The binder, an antibody Fv, covers an acidic helix and the neighbouring strands and loops of a bacterial HicB-like antitoxin domain. All structures and changes in binding described here are computed predictions and may be mistaken.

Target sequence: MPTIDYRYTAIFEPLEGGGYQVIVPALPEIVTAGRSLEEAREMARDAIRCALEGMAKEKVPFPKDIPKKPRTEKLRVSLKAA

Starting Fv: VH: EVQLQESGAELMKPGASVKISCKATGYTSSYLAIEWIKQRPGHSLEWIGEIEIKKGNTYYNEKVKGKVTFTADASSNTAYMQLSSLTSEDSAVYYCARFNHSNTYWGQGTTLTVSS VL: DIELTQSPATLSVTPGDSVSLSCRASQSVGKLLHWYQQKSHESPRLLIKYASKRASGIPSRFSGSGSGTDFTLSINSVETEDFGVYFCQQVYSGLRTFGGGTKLDIK

Numbering runs sequentially along each chain rather than following an antibody scheme. Binder residues are marked VH or VL, and unmarked residues belong to the target. In the starting design, which is the first baseline, VH faces Glu38, Glu39, Glu42 and Asp46 on the helix, VL rests on Leu15, Val31, Thr32 and Ala33, and both chains meet Arg35.

VH Y31H/H101V with VL Y50W weakens the modelled interaction. In the baseline, VH Tyr31 lies against Glu38, Glu39 and Glu42, VH His101 hydrogen-bonds to Thr32 and Asp46 while contacting Met43 and Ala47, and VL Tyr50 covers Val31 and Thr32. The mutant cannot be placed reliably, so the loss cannot be traced to any one ring.

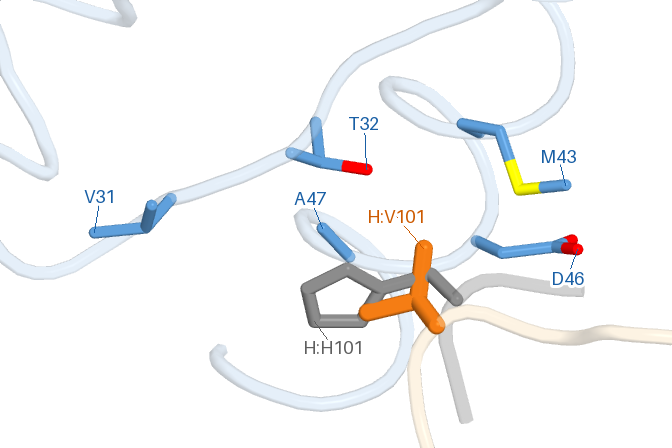
VH H101V near Val31, Thr32, Met43, Asp46 and Ala47, with the old side chain gray, the new one orange and target residues blue. These views use one predicted model apiece and draw its polar contacts as dashes; the text follows the consensus of the predictions, so the two can differ.

With VL Y50M/G94N, the modelled interaction stays about level. VL Met50 gives up the tyrosine's hydrogen bond to Thr32 but reaches Ala33, and VL Asn94 hydrogen-bonds to Arg35, as the glycine backbone did. The Fv shifts, gaining bonds to Asp46 and losing others to Glu39 and Glu42, which may cancel out. The baseline stands.

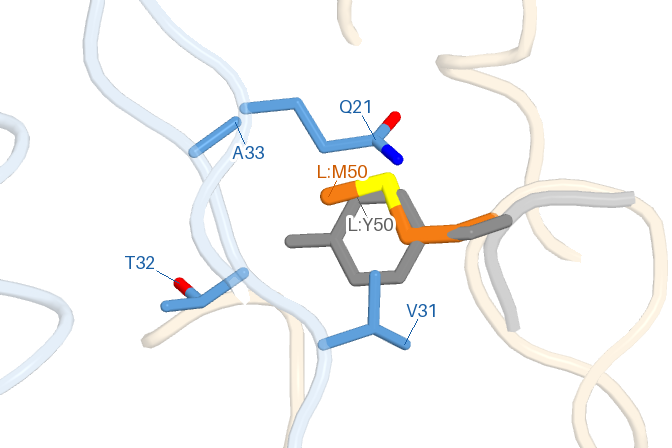
VL Y50M near Gln21, Val31, Thr32 and Ala33, with the old binder overlaid on the new pose.

VH E35D with VL G94T makes the modelled interaction stronger. The shorter VH Asp35 keeps the salt bridge to Arg35 and no longer sits close to Glu39, plausibly easing repulsion. VL Thr94 trades the backbone hydrogen bond with Arg35 for one with the Gly17 backbone, and fits against Gly18 and Arg35. Either mutation could account for the gain, and both enter the baseline.

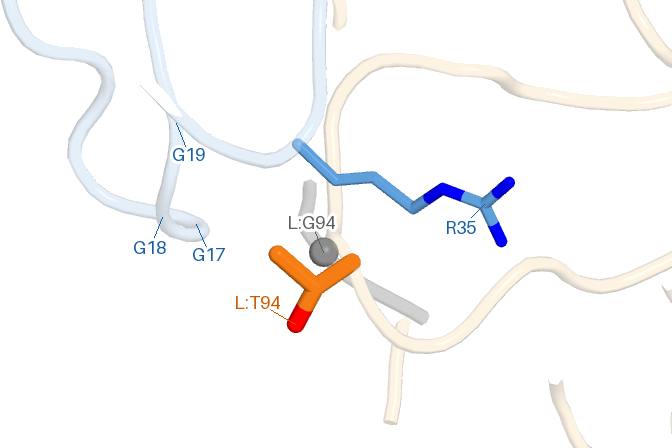
VL G94T beside Gly17, Gly18, Gly19 and Arg35.

VL S93T/R96Q leaves the modelled interaction essentially unchanged. VL Arg96 pairs with Glu39 but also lies against the like-charged Arg35, so glutamine removes an attraction and a repulsion together. VL Thr93 makes fuller contact with Gly17, while VL Thr94 loses its backbone bond there. Neither mutation is kept.

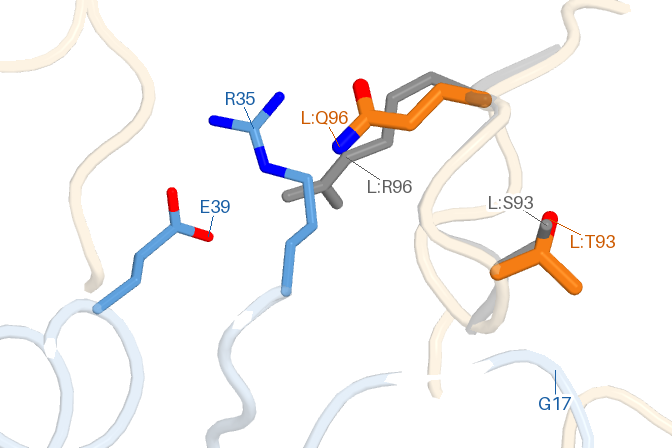
VL S93T/R96Q with Gly17, Arg35 and Glu39.

For VH D35L with VL S93R, the modelled interaction is much weaker, and no dependable pose emerges. Leucine cannot replace the salt bridge from VH Asp35 to Arg35, and arginine adds bulk where VL Ser93 only grazed Gly17. An unpaired Arg35 is a plausible cause, although crowding could also contribute.

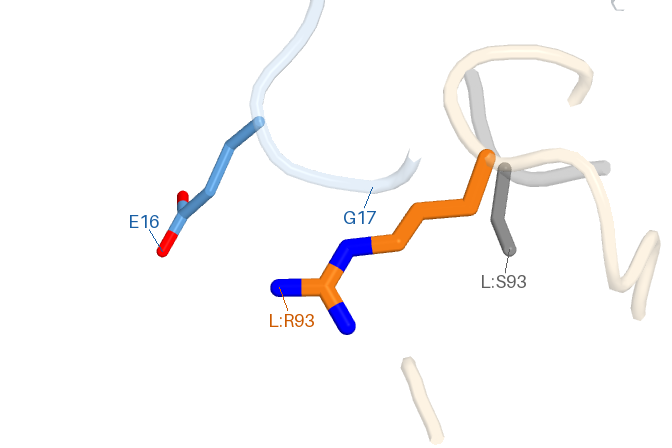
VL S93R next to Glu16 and Gly17.

VL K53I/T94Q has little effect on the modelled interaction and is not adopted. VL Ile53 drops the lysine's hydrogen bond to the Glu29 backbone, and VL Gln94 stays against Arg35 but loses Gly17 and Gly18. These loop contacts appear dispensable in this setting.

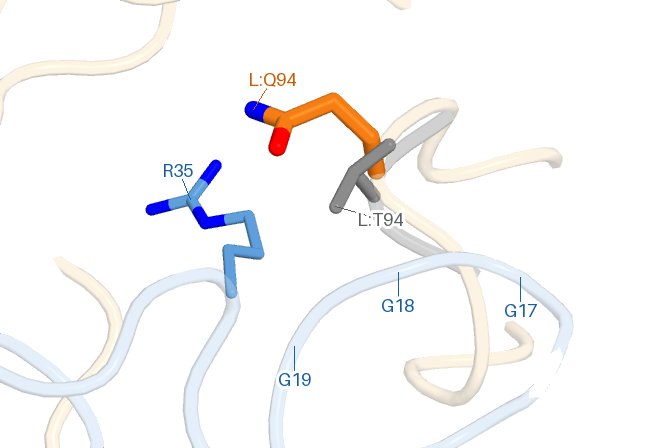
VL T94Q alongside Gly17, Gly18, Gly19 and Arg35.

The modelled interaction weakens with VH H101S and VL K31Y, and the mutant's position on the target is uncertain. VH His101 links Val31 and Thr32 to Met43, Asp46 and Ala47 on the helix, a span that serine is probably too small to fill. VL Lys31 only brushed Val31, making the histidine the likelier loss, though the tyrosine is not excluded.

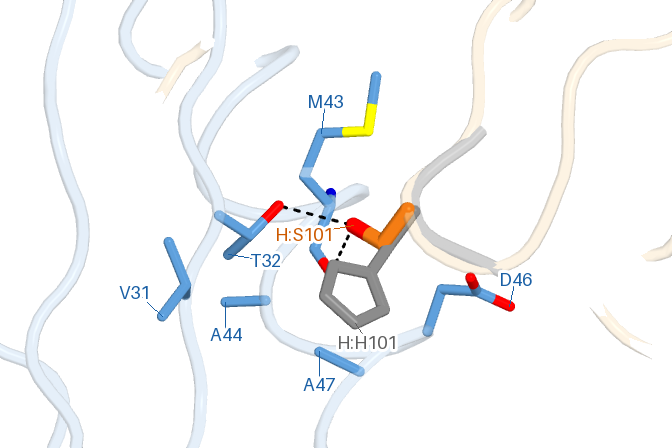
VH H101S among Val31, Thr32, Met43, Ala44, Asp46 and Ala47.

Under VL G30R/R96F, the modelled interaction becomes much stronger. VL Gly30 made no lasting contact, whereas VL Arg30 forms a salt bridge with Glu13, lies along Leu15 and hydrogen-bonds to Gln21. VL Phe96 forfeits the salt bridge to Glu39 but stays against Arg35, replacing a like charge with an aromatic ring, a good partner for a guanidinium group. Both mutations are carried forward.

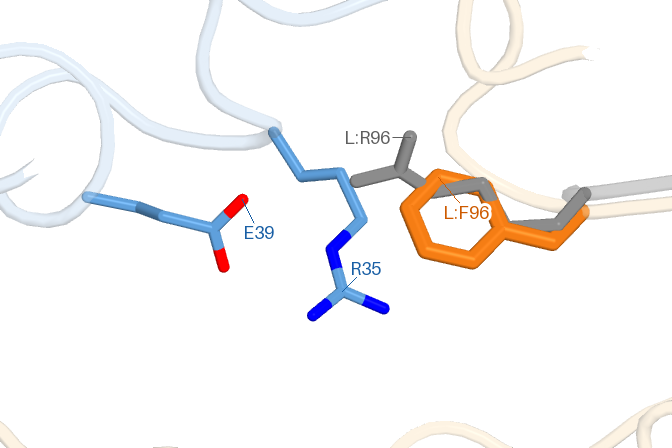
VL R96F with Arg35 and Glu39.

VH L32I/E50Q/S102R strengthens the modelled interaction. VH Arg102 retains the serine's backbone hydrogen bond to Asp46, adds salt bridges to Asp46 and Glu53, and rests on Cys50, although it comes near Arg49. VH Gln50 gives up a salt bridge to Arg35 but turns an unfavourable approach to Glu39 into a hydrogen bond. VH residue 32 has no steady target contact in either form. The mutant becomes the baseline, with the arginine's added reach a likely but unproven cause.

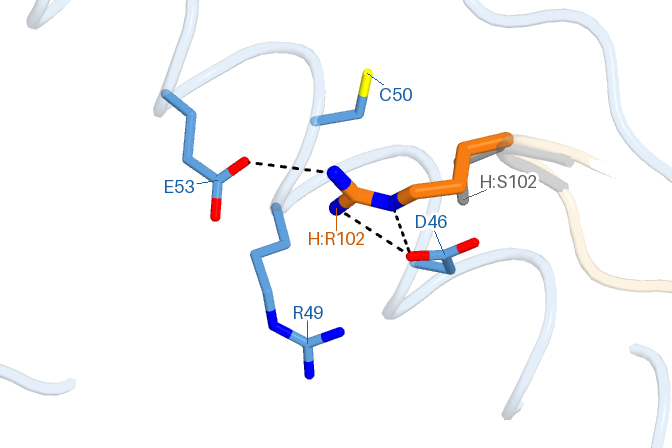
VH S102R facing Asp46, Arg49, Cys50 and Glu53.

VH E52R/R102L with VL T94S weakens the modelled interaction sharply. VH Arg52 converts a like-charge approach to Glu38 into a salt bridge, but VH Leu102 holds only Cys50, abandoning Asp46 and Glu53. VH His101 also loses its backbone bond to Asp46, and VL Ser94 no longer reaches Gly18. The losses around Asp46 and Glu53 probably outweigh the new ion pair.

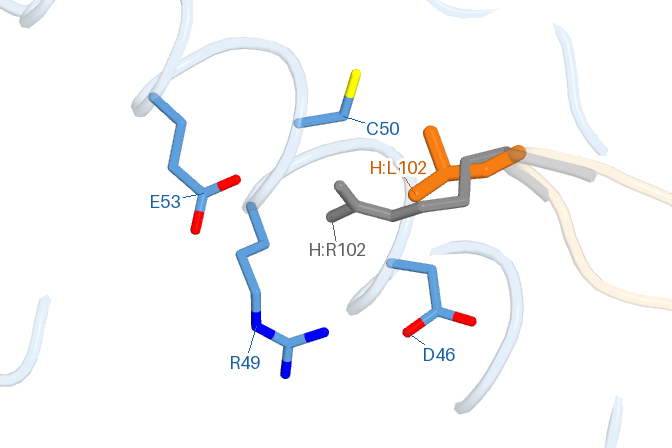
VH R102L with Asp46, Arg49, Cys50 and Glu53.

VH N100Y/N103S makes no appreciable difference to the modelled interaction. VH Asn100 only skims Met43 and Asp46, while VH Tyr100 lies against Glu42 and Asp46 and hydrogen-bonds to Glu42. VH residue 103 has no stable contact either way. The contacts do not explain the lack of gain, and the baseline is retained.

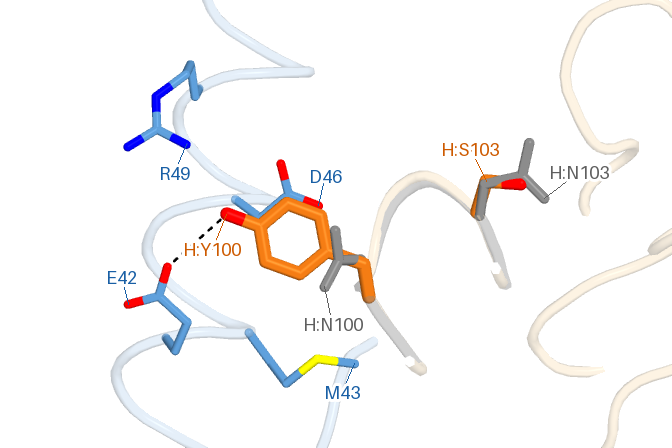
VH N100Y/N103S near Glu42, Met43, Asp46 and Arg49.

Pairing VH N100Y with VL S93D also leaves the modelled interaction about where it was. The tyrosine again covers Glu42 and Asp46, this time without the hydrogen bond, and VL Asp93, like the serine, makes only glancing contact. Extra bulk at VH position 100 seems tolerated but unrewarded, and neither mutation is retained.

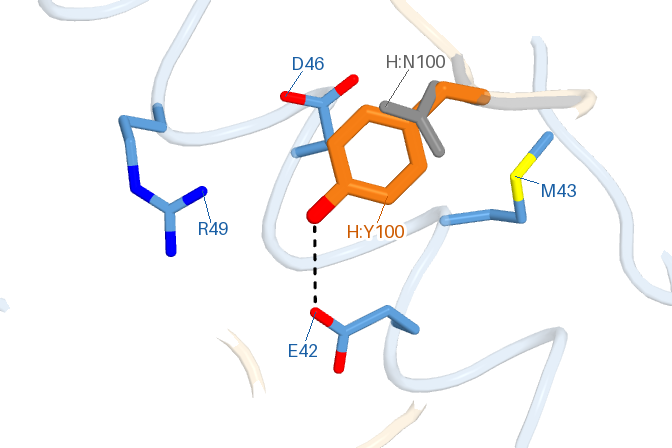
VH N100Y beside Glu42, Met43, Asp46 and Arg49.

VL Y92W/F96L yields a weaker modelled interaction. VL Trp92 extends beyond the tyrosine's contact with Leu15 to Glu16 and Gly17, while VL Arg30 loses its own contact with Leu15. VL Leu96 still touches Arg35 but offers no aromatic face. Displacement of the binder's arginine, loss of the ring, or both could be responsible.

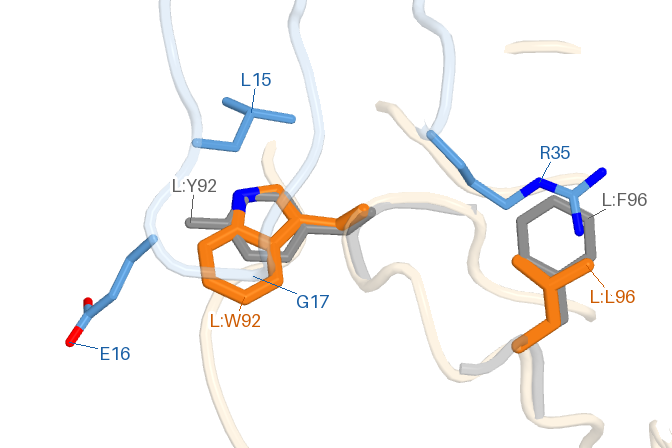
VL Y92W/F96L with Leu15, Glu16, Gly17 and Arg35.

The modelled interaction holds steady with VH Q50E/N100Q, which is not kept. Restoring VH Glu50 brings back both the salt bridge to Arg35 and the unfavourable approach to Glu39, and VH Gln100 remains marginal to the interface. Acid and amide thus look roughly equivalent at VH position 50, which points to VH Arg102 as the more likely source of the earlier gain.

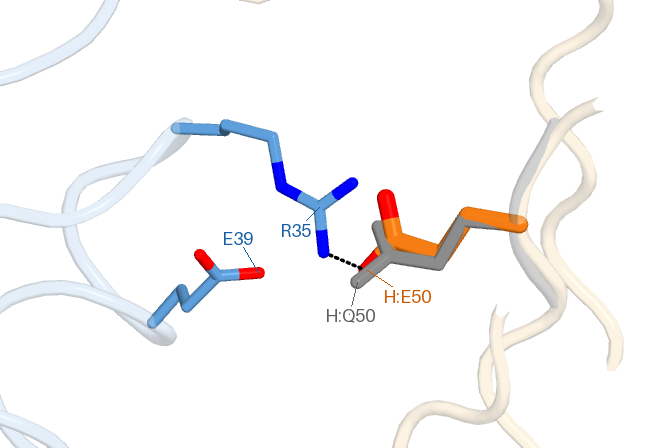
VH Q50E with Arg35 and Glu39.

VH Y31H with VL R30G gives a weaker modelled interaction. VH His31 hydrogen-bonds to Glu38 and stays against Glu42 but loses the tyrosine's contact with Glu39. Returning to VL Gly30 removes the links to Glu13, Leu15 and Gln21, and backbone-mediated bonds to Asp46 and Glu29 also lapse elsewhere. The result fits an important role for VL Arg30, without clearing the histidine.

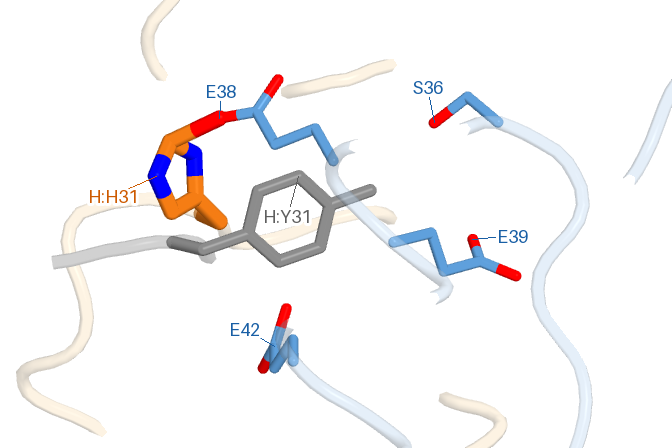
VH Y31H near Ser36, Glu38, Glu39 and Glu42.

With VH S29Y and VL R30Y, the modelled interaction is far weaker. VH Tyr29 exchanges the serine's hydrogen bond to Glu42 for bonding and packing with Arg49. VL Tyr30 finds no lasting contact, suggesting that size cannot substitute for the arginine's charge and flexible reach. The larger drop than with glycine could stem from either tyrosine.

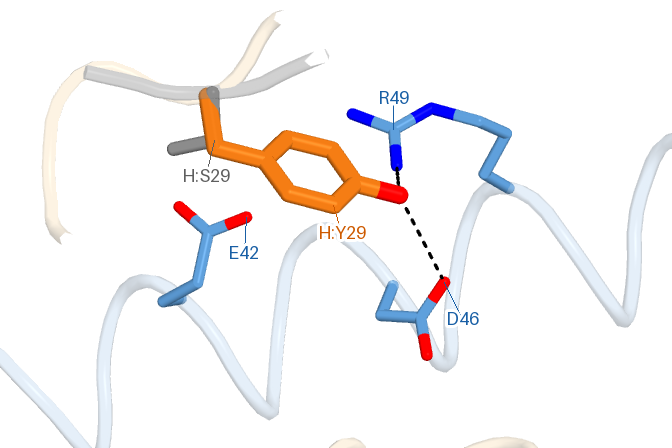
VH S29Y with Glu42, Asp46 and Arg49.

VH S30T with VL R54S/S93D leaves the modelled interaction much the same. VH residue 30 and VL residue 54 have no persistent target contact before or after, and VL Asp93 grazes Gly17 and Arg35 just as the serine does. These positions appear peripheral, and the baseline stays.

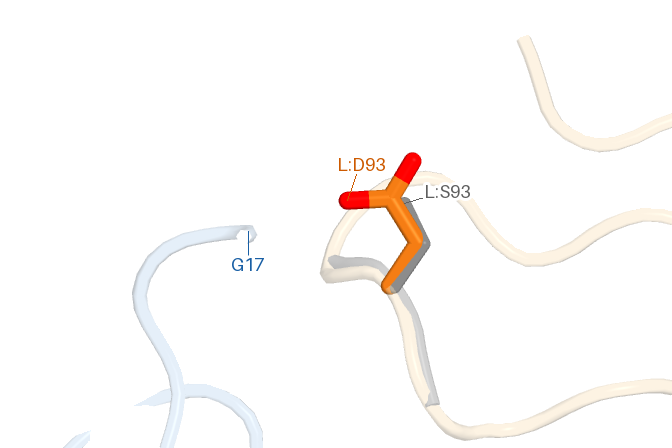
VL S93D next to Gly17.

VL L32F/S93A makes the modelled interaction weaker. VL Leu32 contacts Ala33, whereas VL Phe32 also spreads onto Leu15 and Gln21, and VL Arg30 loses its hold on Glu13, Leu15 and Gln21. Since VL Ala93 alters only a fringe contact, the likely explanation is that the ring crowds out a more valuable neighbour.

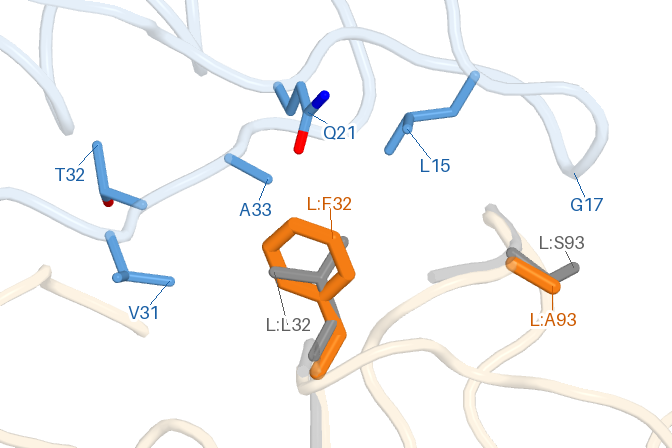
VL L32F/S93A near Leu15, Gly17, Gln21, Val31, Thr32 and Ala33.

The best design overall is the last baseline, carrying VH L32I/E35D/E50Q/S102R and VL G30R/G94T/R96F. Its interface is modelled with confidence, and it is predicted to bind much more strongly than the starting Fv.

Final Fv: VH: EVQLQESGAELMKPGASVKISCKATGYTSSYIAIDWIKQRPGHSLEWIGQIEIKKGNTYYNEKVKGKVTFTADASSNTAYMQLSSLTSEDSAVYYCARFNHRNTYWGQGTTLTVSS VL: DIELTQSPATLSVTPGDSVSLSCRASQSVRKLLHWYQQKSHESPRLLIKYASKRASGIPSRFSGSGSGTDFTLSINSVETEDFGVYFCQQVYSTLFTFGGGTKLDIK

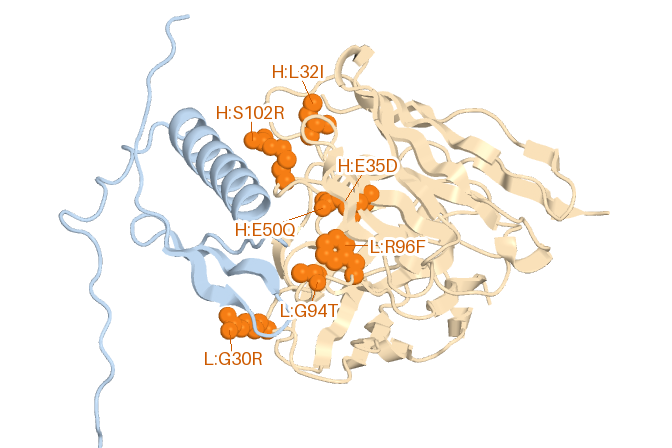
The final complex, with the target pale blue, the binder pale orange and side chains that differ from the start as orange spheres.

For this target, the predictions favour long, basic side chains at two acidic patches: VL Arg30 towards Glu13, Leu15 and Gln21, and VH Arg102 towards Asp46 and Glu53. Between them, Arg35 appears best served by a short acid at VH position 35 and an aromatic ring at VL position 96, with either amide or acid at VH position 50. VH His101 supplies a polar ring between Thr32 and the helix, and VH Tyr31 covers the helix glutamates. Every mutant replacing either fares worse, although these preferences, like the others, rest on combined mutations.

The predictions argue against removing either arginine, putting leucine in place of VH Asp35, or enlarging VL Leu32 or VL Tyr92, where bigger rings seem to compete with VL Arg30. Varying VH position 100 or making small substitutions at VL position 93 offers no predicted gain, and added contacts seem worthwhile only when they leave the main charge pairs intact.